Designing a minibinder against an actinomycete dihydrofolate reductase

The target was dihydrofolate reductase from Actinomycetes, the enzyme that reduces dihydrofolate to tetrahydrofolate.

Target sequence: MPTHVRLVWAQGNDVAGKGAAIGRDNTIPWRVPEDLARFKELTLGHPVIMGRKTWDSLPPRFRPLPGRTNIVVTRNPDWSAEGALVARSVDAALALADDDSVSVIGGGEIYRAAMEHATELCVTEIDVDVEEADAFAPGIGPEWTVAEAGEWQTSTTGIRYRFVDHTR

The starting design was a helical minibinder of 73 residues: MERKEIKEIMKELIKFFGVDILSQLKTPEDREEFFEILFDFFLDVVGLKEKDKEEYAKYKKIFRELFEEELKQ

Structure prediction before any mutation:
Amino acid sequence: MPTHVRLVWAQGNDVAGKGAAIGRDNTIPWRVPEDLARFKELTLGHPVIMGRKTWDSLPPRFRPLPGRTNIVVTRNPDWSAEGALVARSVDAALALADDDSVSVIGGGEIYRAAMEHATELCVTEIDVDVEEADAFAPGIGPEWTVAEAGEWQTSTTGIRYRFVDHTR
Amino acid sequence: MERKEIKEIMKELIKFFGVDILSQLKTPEDREEFFEILFDFFLDVVGLKEKDKEEYAKYKKIFRELFEEELKQ
């Protein structure tokens, strides 16, 4: 069982105020290359846990994500994919991880199921207003402490962003 | 690896960052920063280790030429 469970996500501003937006129409509604570079930096060399929809959203050349054991959570007993380990639950996925550190990389349902195991939340705050968001980050309760909040930076695409790490 | 295949991988990576991302790179500094990020992801896809300095330099040169061609599209 890993002792370090990191949830990694990027969130925008939900215009409707329902929460922190992480998606719309099965896509990410912003372009921040620096976030993808950070995602790689945080996850490389350790197992990644994701839902099937997140696996399906990866470009074919990134299925599996290189340099990382890919674990896909799905309830479908017939689902398989080359390069992926399959688990029926987040608990089973954590048991399959042969590493002290793991990263959970989405989507919303998987983040929520993994929250009880989470020791770190690595959140990228994207200063973009998202209309009609249909996927949301989990709530961050008061038991979490902001371990580090980076300065706001400007992406090569002009979008403002910062990295905020939470621990417990 | 052939230049043609390098170009295909680069175009897939650019699409992954966003189909319109190249038009959003306004300054030479923005283009250079994006290039470095893009090339780093290319290295992951092909499994190239930096310890082979000759191969690294060869691929980076080809990748930069192809990137400059895409910017002109």

The site centred on the target helix bearing P33, E34, L36, A37 and K40, flanked by loops carrying R31, P59, R61, F62, T156 and T157. The binder met it with its first two helices and the loop between them. All structures and binding outcomes described here were computed, not measured. Each trial made substitutions in the best design so far and was compared with it.

Trial 1. I37W replaced an isoleucine in the binder's second helix that rested on the target's P33 and E34. Predicted affinity was far lower, and the starting design was retained. The complex could not be modelled reliably, so new contacts could not be read. Tryptophan was probably too bulky to sit against the target helix.

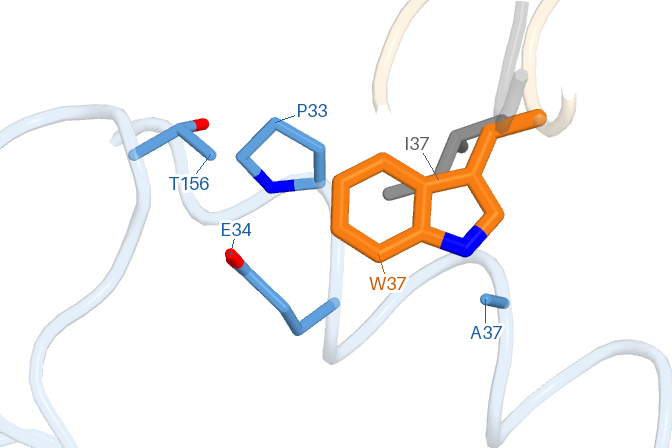
Binder substitution I37W near target P33, E34, A37 and T156, with the old side chain gray, the new one orange and target residues blue. Only one of the repeated predictions is pictured each time, with dashes for its possible hydrogen bonds; the description keeps to bonds found in a majority of the models.

Trial 2. G18W put a large ring on a binder loop glycine that only grazed the target's R31. The variant was predicted to bind more weakly and was dropped. No dependable binding arrangement emerged. The turn may have needed glycine's backbone freedom, or lacked room for tryptophan.

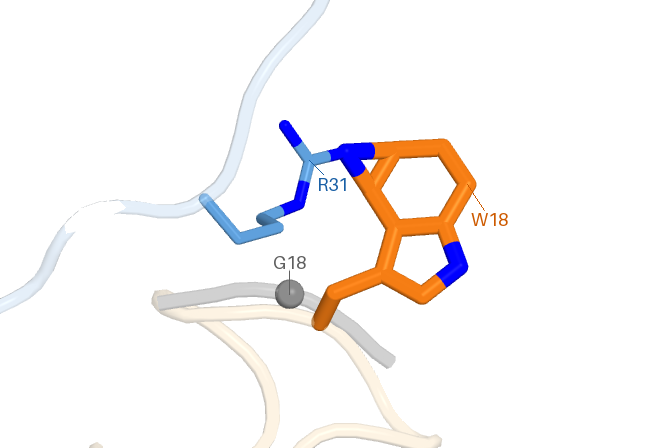
Binder substitution G18W beside target R31.

Trial 3. E12K reversed the charge of a glutamate in the binder's first helix, which lay against the target's R61 and formed a salt bridge with it. The design was expected to be a much weaker binder and was set aside. Its placement became uncertain, plausibly because an attraction to the arginine had turned into repulsion.

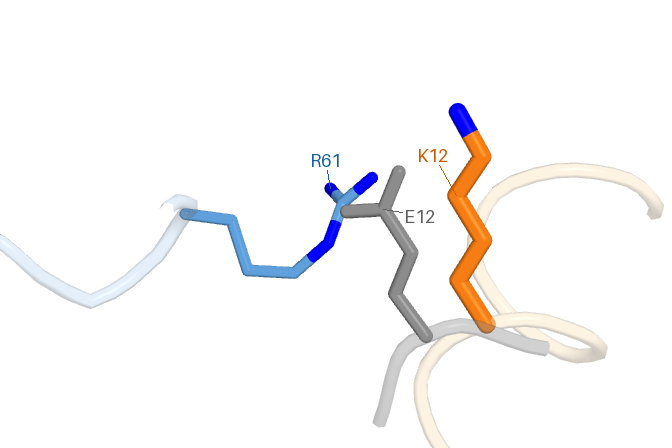
Binder substitution E12K beside target R61.

Trial 4. D30A trimmed an aspartate in the binder's second helix that touched the target's T156. The modelled interface improved, making this the best design so far. Alanine still touched T156, and binder F16 gained contact with target F62, although contacts elsewhere with target T157, P66 and K40 were lost or reduced. Alanine suits a helix and may have spared the cost of partly burying a charge.

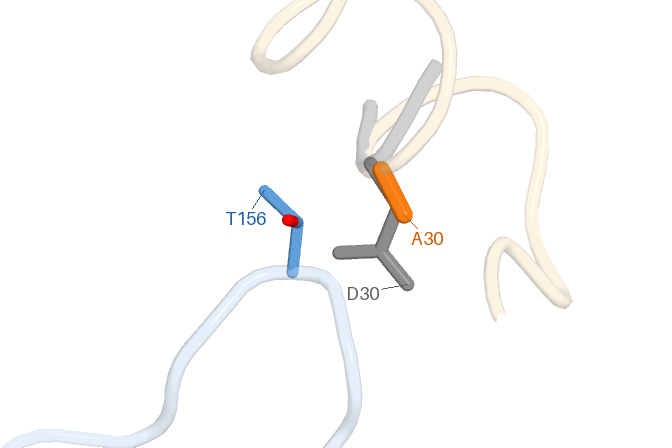
Binder substitution D30A beside target T156.

Trial 5. E12D shortened the binder's acidic partner for target R61. The variant was predicted to bind more tightly and was carried forward, together with A30. Aspartate preserved the packing and the salt bridge, so the contacts did not explain the gain. A shorter chain might lose less freedom on binding; alongside trial 3, the result suggested that negative charge mattered here.

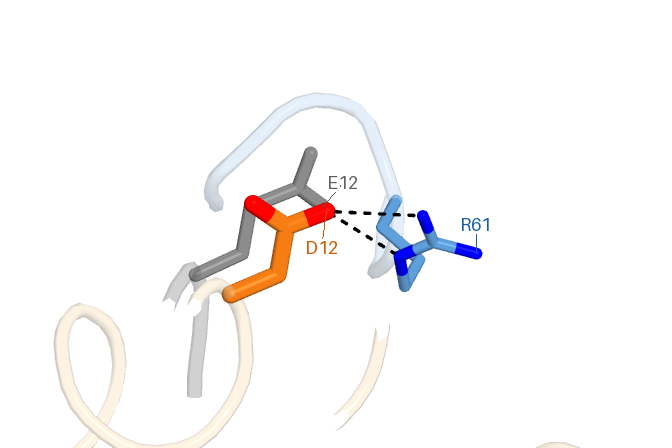
Binder substitution E12D beside target R61.

Trial 6. F41H exchanged a phenylalanine in the binder's second helix, then lying across the target's L36, A37 and K40, for a smaller, polar ring. Predicted affinity fell, and phenylalanine stayed. Histidine still reached A37 and K40 but lost L36, probably leaving that hydrophobic patch less well covered.

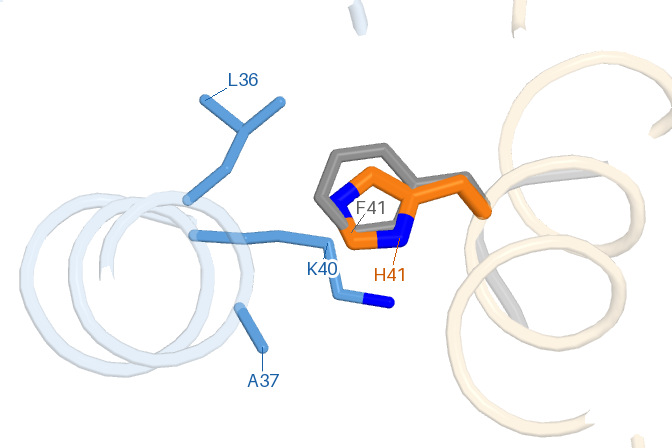
Binder substitution F41H with target L36, A37 and K40.

Trial 7. I21F enlarged a binder loop residue that nestled against the target's R31 and P33. The modelled interface deteriorated sharply, and the substitution was discarded. Phenylalanine made no lasting contact with the target. Binder D20 also lost its salt bridge to R31, and binder Q24 left target R31 and T157. Despite added contacts from the second helix, the ring seemed to have dislodged the loop.

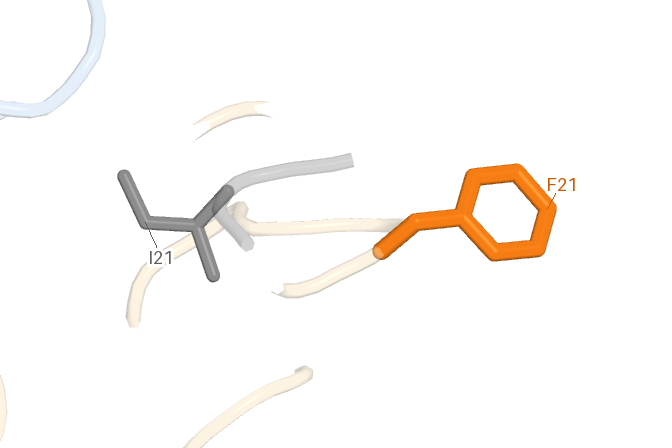
Binder substitution I21F, with the old binder laid onto the new pose and no target residue close enough to be drawn.

Trial 8. Q24N, D40Q and D44L were made together. In the binder, Q24 had touched target R31 and T157, while D40 and D44 formed salt bridges with target K40. The combination was predicted to bind much more weakly and was not kept. N24 only brushed target T156 and T157, Q40 scarcely reached K40, and L44 lay against K40 and target P66. The salt bridges to K40 disappeared, as did binder D20's to R31. Lost charge pairing was a plausible cause, but no single substitution could be blamed.

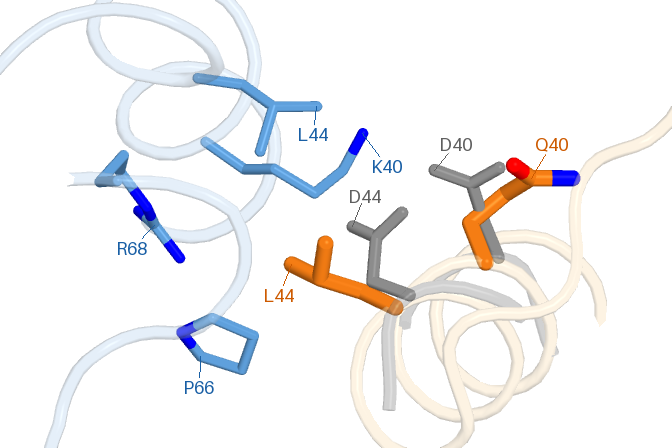
Binder substitutions D44L and D40Q with target K40, L44, P66 and R68.

Trial 9. E33P replaced a glutamate in the binder's second helix that touched target T156 and sat near the like charge of target E34. Predicted affinity was essentially unchanged, so glutamate remained. The proline hardly met T156, while binder A30 traded its packing on T156 for a backbone hydrogen bond. Any relief of repulsion may have been offset by lost packing or strain in the helix.

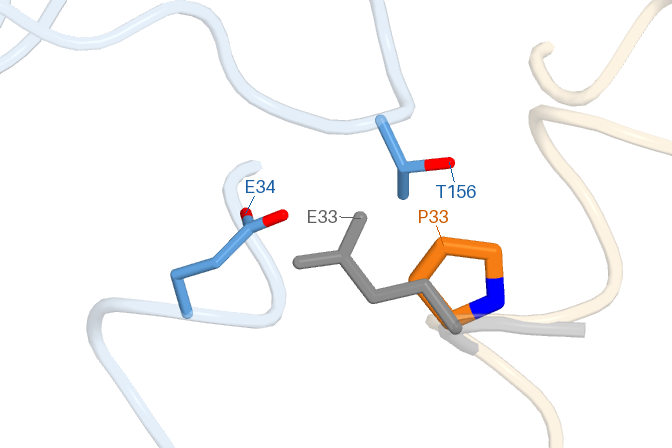
Binder substitution E33P near target E34 and T156.

Trial 10. I9V removed a methyl group from a residue in the binder's first helix that leaned on target R61. The variant was expected to bind about as well and was not adopted. Valine still met R61, suggesting that the extra methyl contributed little.

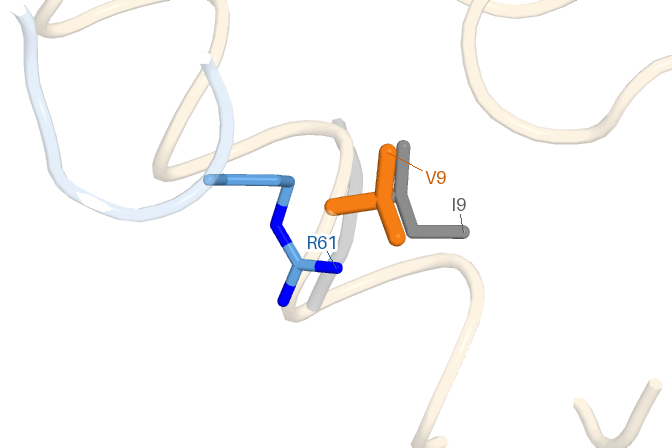
Binder substitution I9V beside target R61.

Trial 11. F17M put a flexible chain in place of a ring in the binder's first helix that covered the target's P33 and L36. This was expected to be a weaker binder and was dropped. Methionine held L36 but lost P33, and neighbouring binder F16 slipped off L36. Aromatic faces often pack well against proline, an advantage methionine probably could not match.

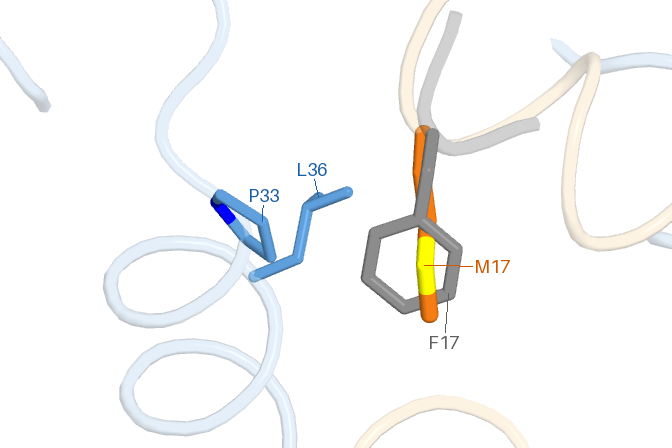
Binder substitution F17M with target P33 and L36.

Trial 12. D44P replaced a binder aspartate that lay against target K40 and paired with its charge. Predicted affinity dropped steeply, and aspartate was retained. Proline had no persistent target contact. Besides removing the salt bridge, it may have distorted the second helix, since proline cannot donate a backbone hydrogen bond.

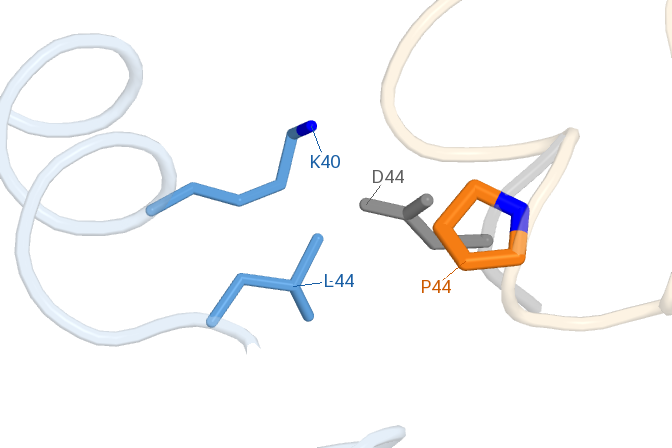
Binder substitution D44P near target K40 and L44.

Trial 13. F17L placed leucine where the binder's ring covered target P33 and L36. The design was predicted to bind far more weakly and was set aside. Leucine still touched these residues, while binder Q24 lost target R31 and binder I21 gained target T157. Those shifts hardly explained so large a loss, but with trial 11 the result suggested that the flat ring mattered beyond hydrophobicity alone.

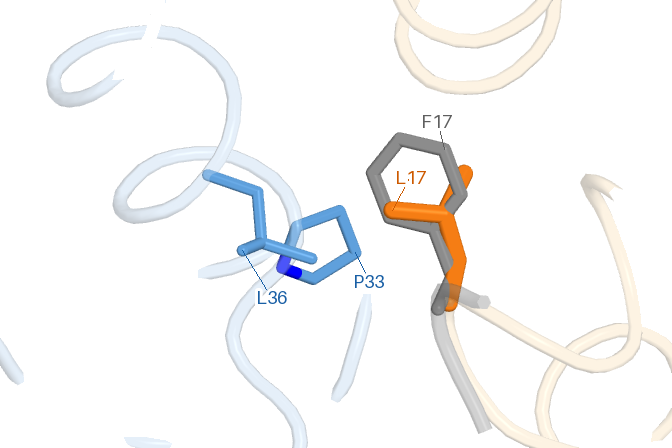
Binder substitution F17L with target P33 and L36.

Trial 14. E2D, E33K and E68F were combined. Binder E2, near the amino terminus, and E68, in the third helix, had no regular target contact; binder E33 touched target T156 near the negative charge of target E34. Predicted affinity was higher, and all three were carried forward. K33 kept T156, packed against E34 and formed a salt bridge with it, while D2 and F68 stayed off the interface. Turning repulsion into attraction was the likeliest explanation, although E33K was never tested alone.

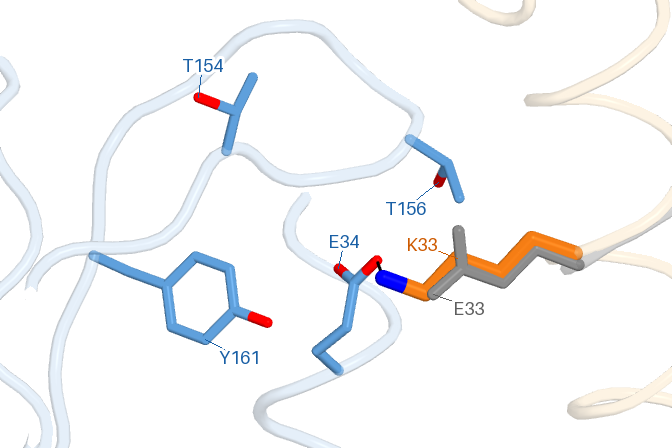
Binder substitution E33K with target E34, T154, T156 and Y161.

Trial 15. I9V was tried on this updated design, in which the binder's isoleucine only skimmed target R61. The modelled interface was about as good as before, and isoleucine stayed. Valine settled against R61, apparently too peripheral a contact to matter much.

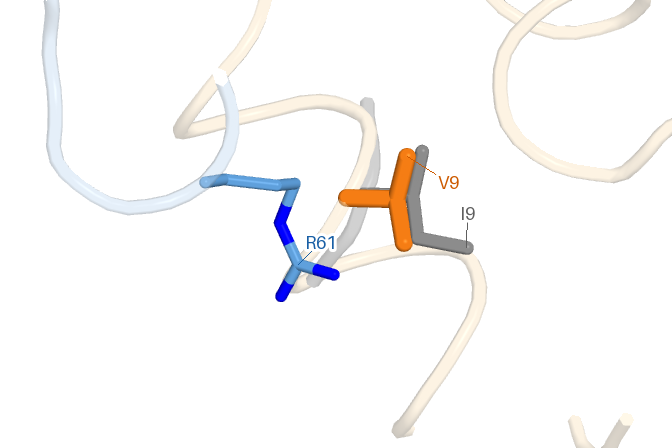
Binder substitution I9V beside target R61.

Trial 16. L13R introduced a charge into the binder's first helix, where leucine rested on target F62. The variant was expected to be a far weaker binder and was discarded. Arginine still touched F62, but binder I21 and Q24 lost target R31. Placing a long, charged side chain in a hydrophobic patch was probably costly.

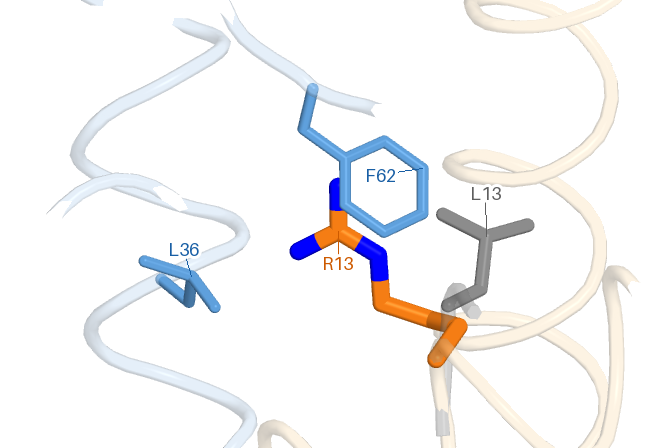
Binder substitution L13R near target L36 and F62.

Trial 17. I9V, F41H and V45L were made together. Binder I9 had skimmed target R61, F41 had covered target L36, A37 and K40, and V45 had touched target F62. The modelled interface deteriorated greatly, and none was kept. V9 met R61, L45 reached R61 and F62, and H41 again lost L36. Earlier trials made F41H a likely contributor and I9V an unlikely one; the effect of V45L was not isolated.

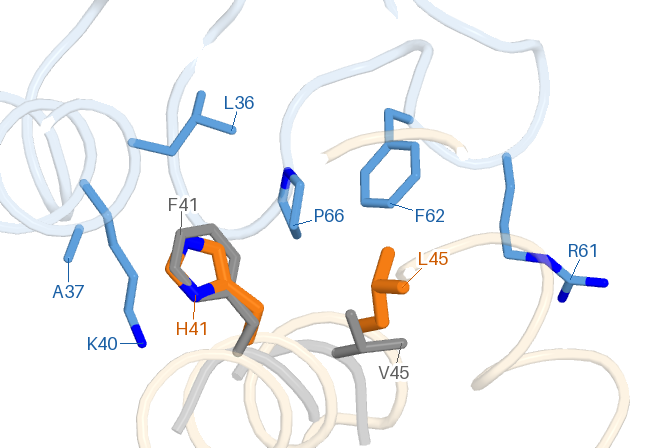
Binder substitutions F41H and V45L with target L36, A37, K40, R61, F62 and P66.

Trial 18. F16L replaced a ring in the binder's first helix that touched target L36, P59 and F62. Predicted affinity barely moved, and phenylalanine was retained. Leucine reached the same residues, suggesting that a sizeable hydrophobic side chain sufficed here, unlike at position 17.

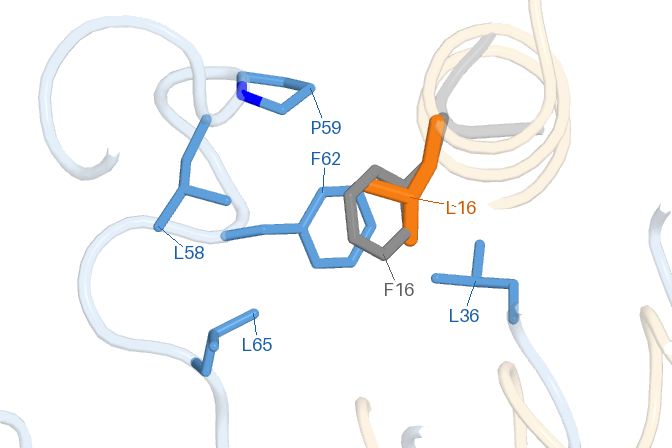
Binder substitution F16L with target L36, L58, P59, F62 and L65.

The best design overall came from trial 14 and carried E2D, E12D, D30A, E33K and E68F. It was predicted to bind much more tightly than the start, with a confidently modelled interface.

Final sequence: MDRKEIKEIMKDLIKFFGVDILSQLKTPEAREKFFEILFDFFLDVVGLKEKDKEEYAKYKKIFRELFFEELKQ

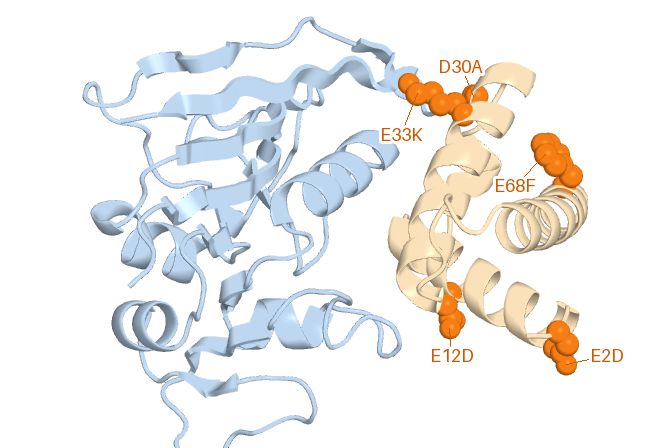
The final complex, with the target pale blue, the binder pale orange and side chains that differ from the start as orange spheres.

For this target, the predictions favored a hydrophobic centre over its P33, L36, A37 and F62. That meant phenylalanine at binder positions 17 and 41, leucine at 13 and isoleucine at 21 and 37. Position 16 accepted phenylalanine or leucine, and position 9 isoleucine or valine. Alanine was preferred to aspartate at 30, against target T156.

Around that centre, the predictions favored complementary charges: binder D12 against target R61, binder D40 and D44 against target K40, and probably binder K33 against target E34. Binder D20 also paired with target R31, though it was never varied. The changes to avoid were large rings at binder positions 18, 21 and 37, polar or charged replacements at 13 and 41, loss of the ring at 17, positive charge at 12 and proline at 44.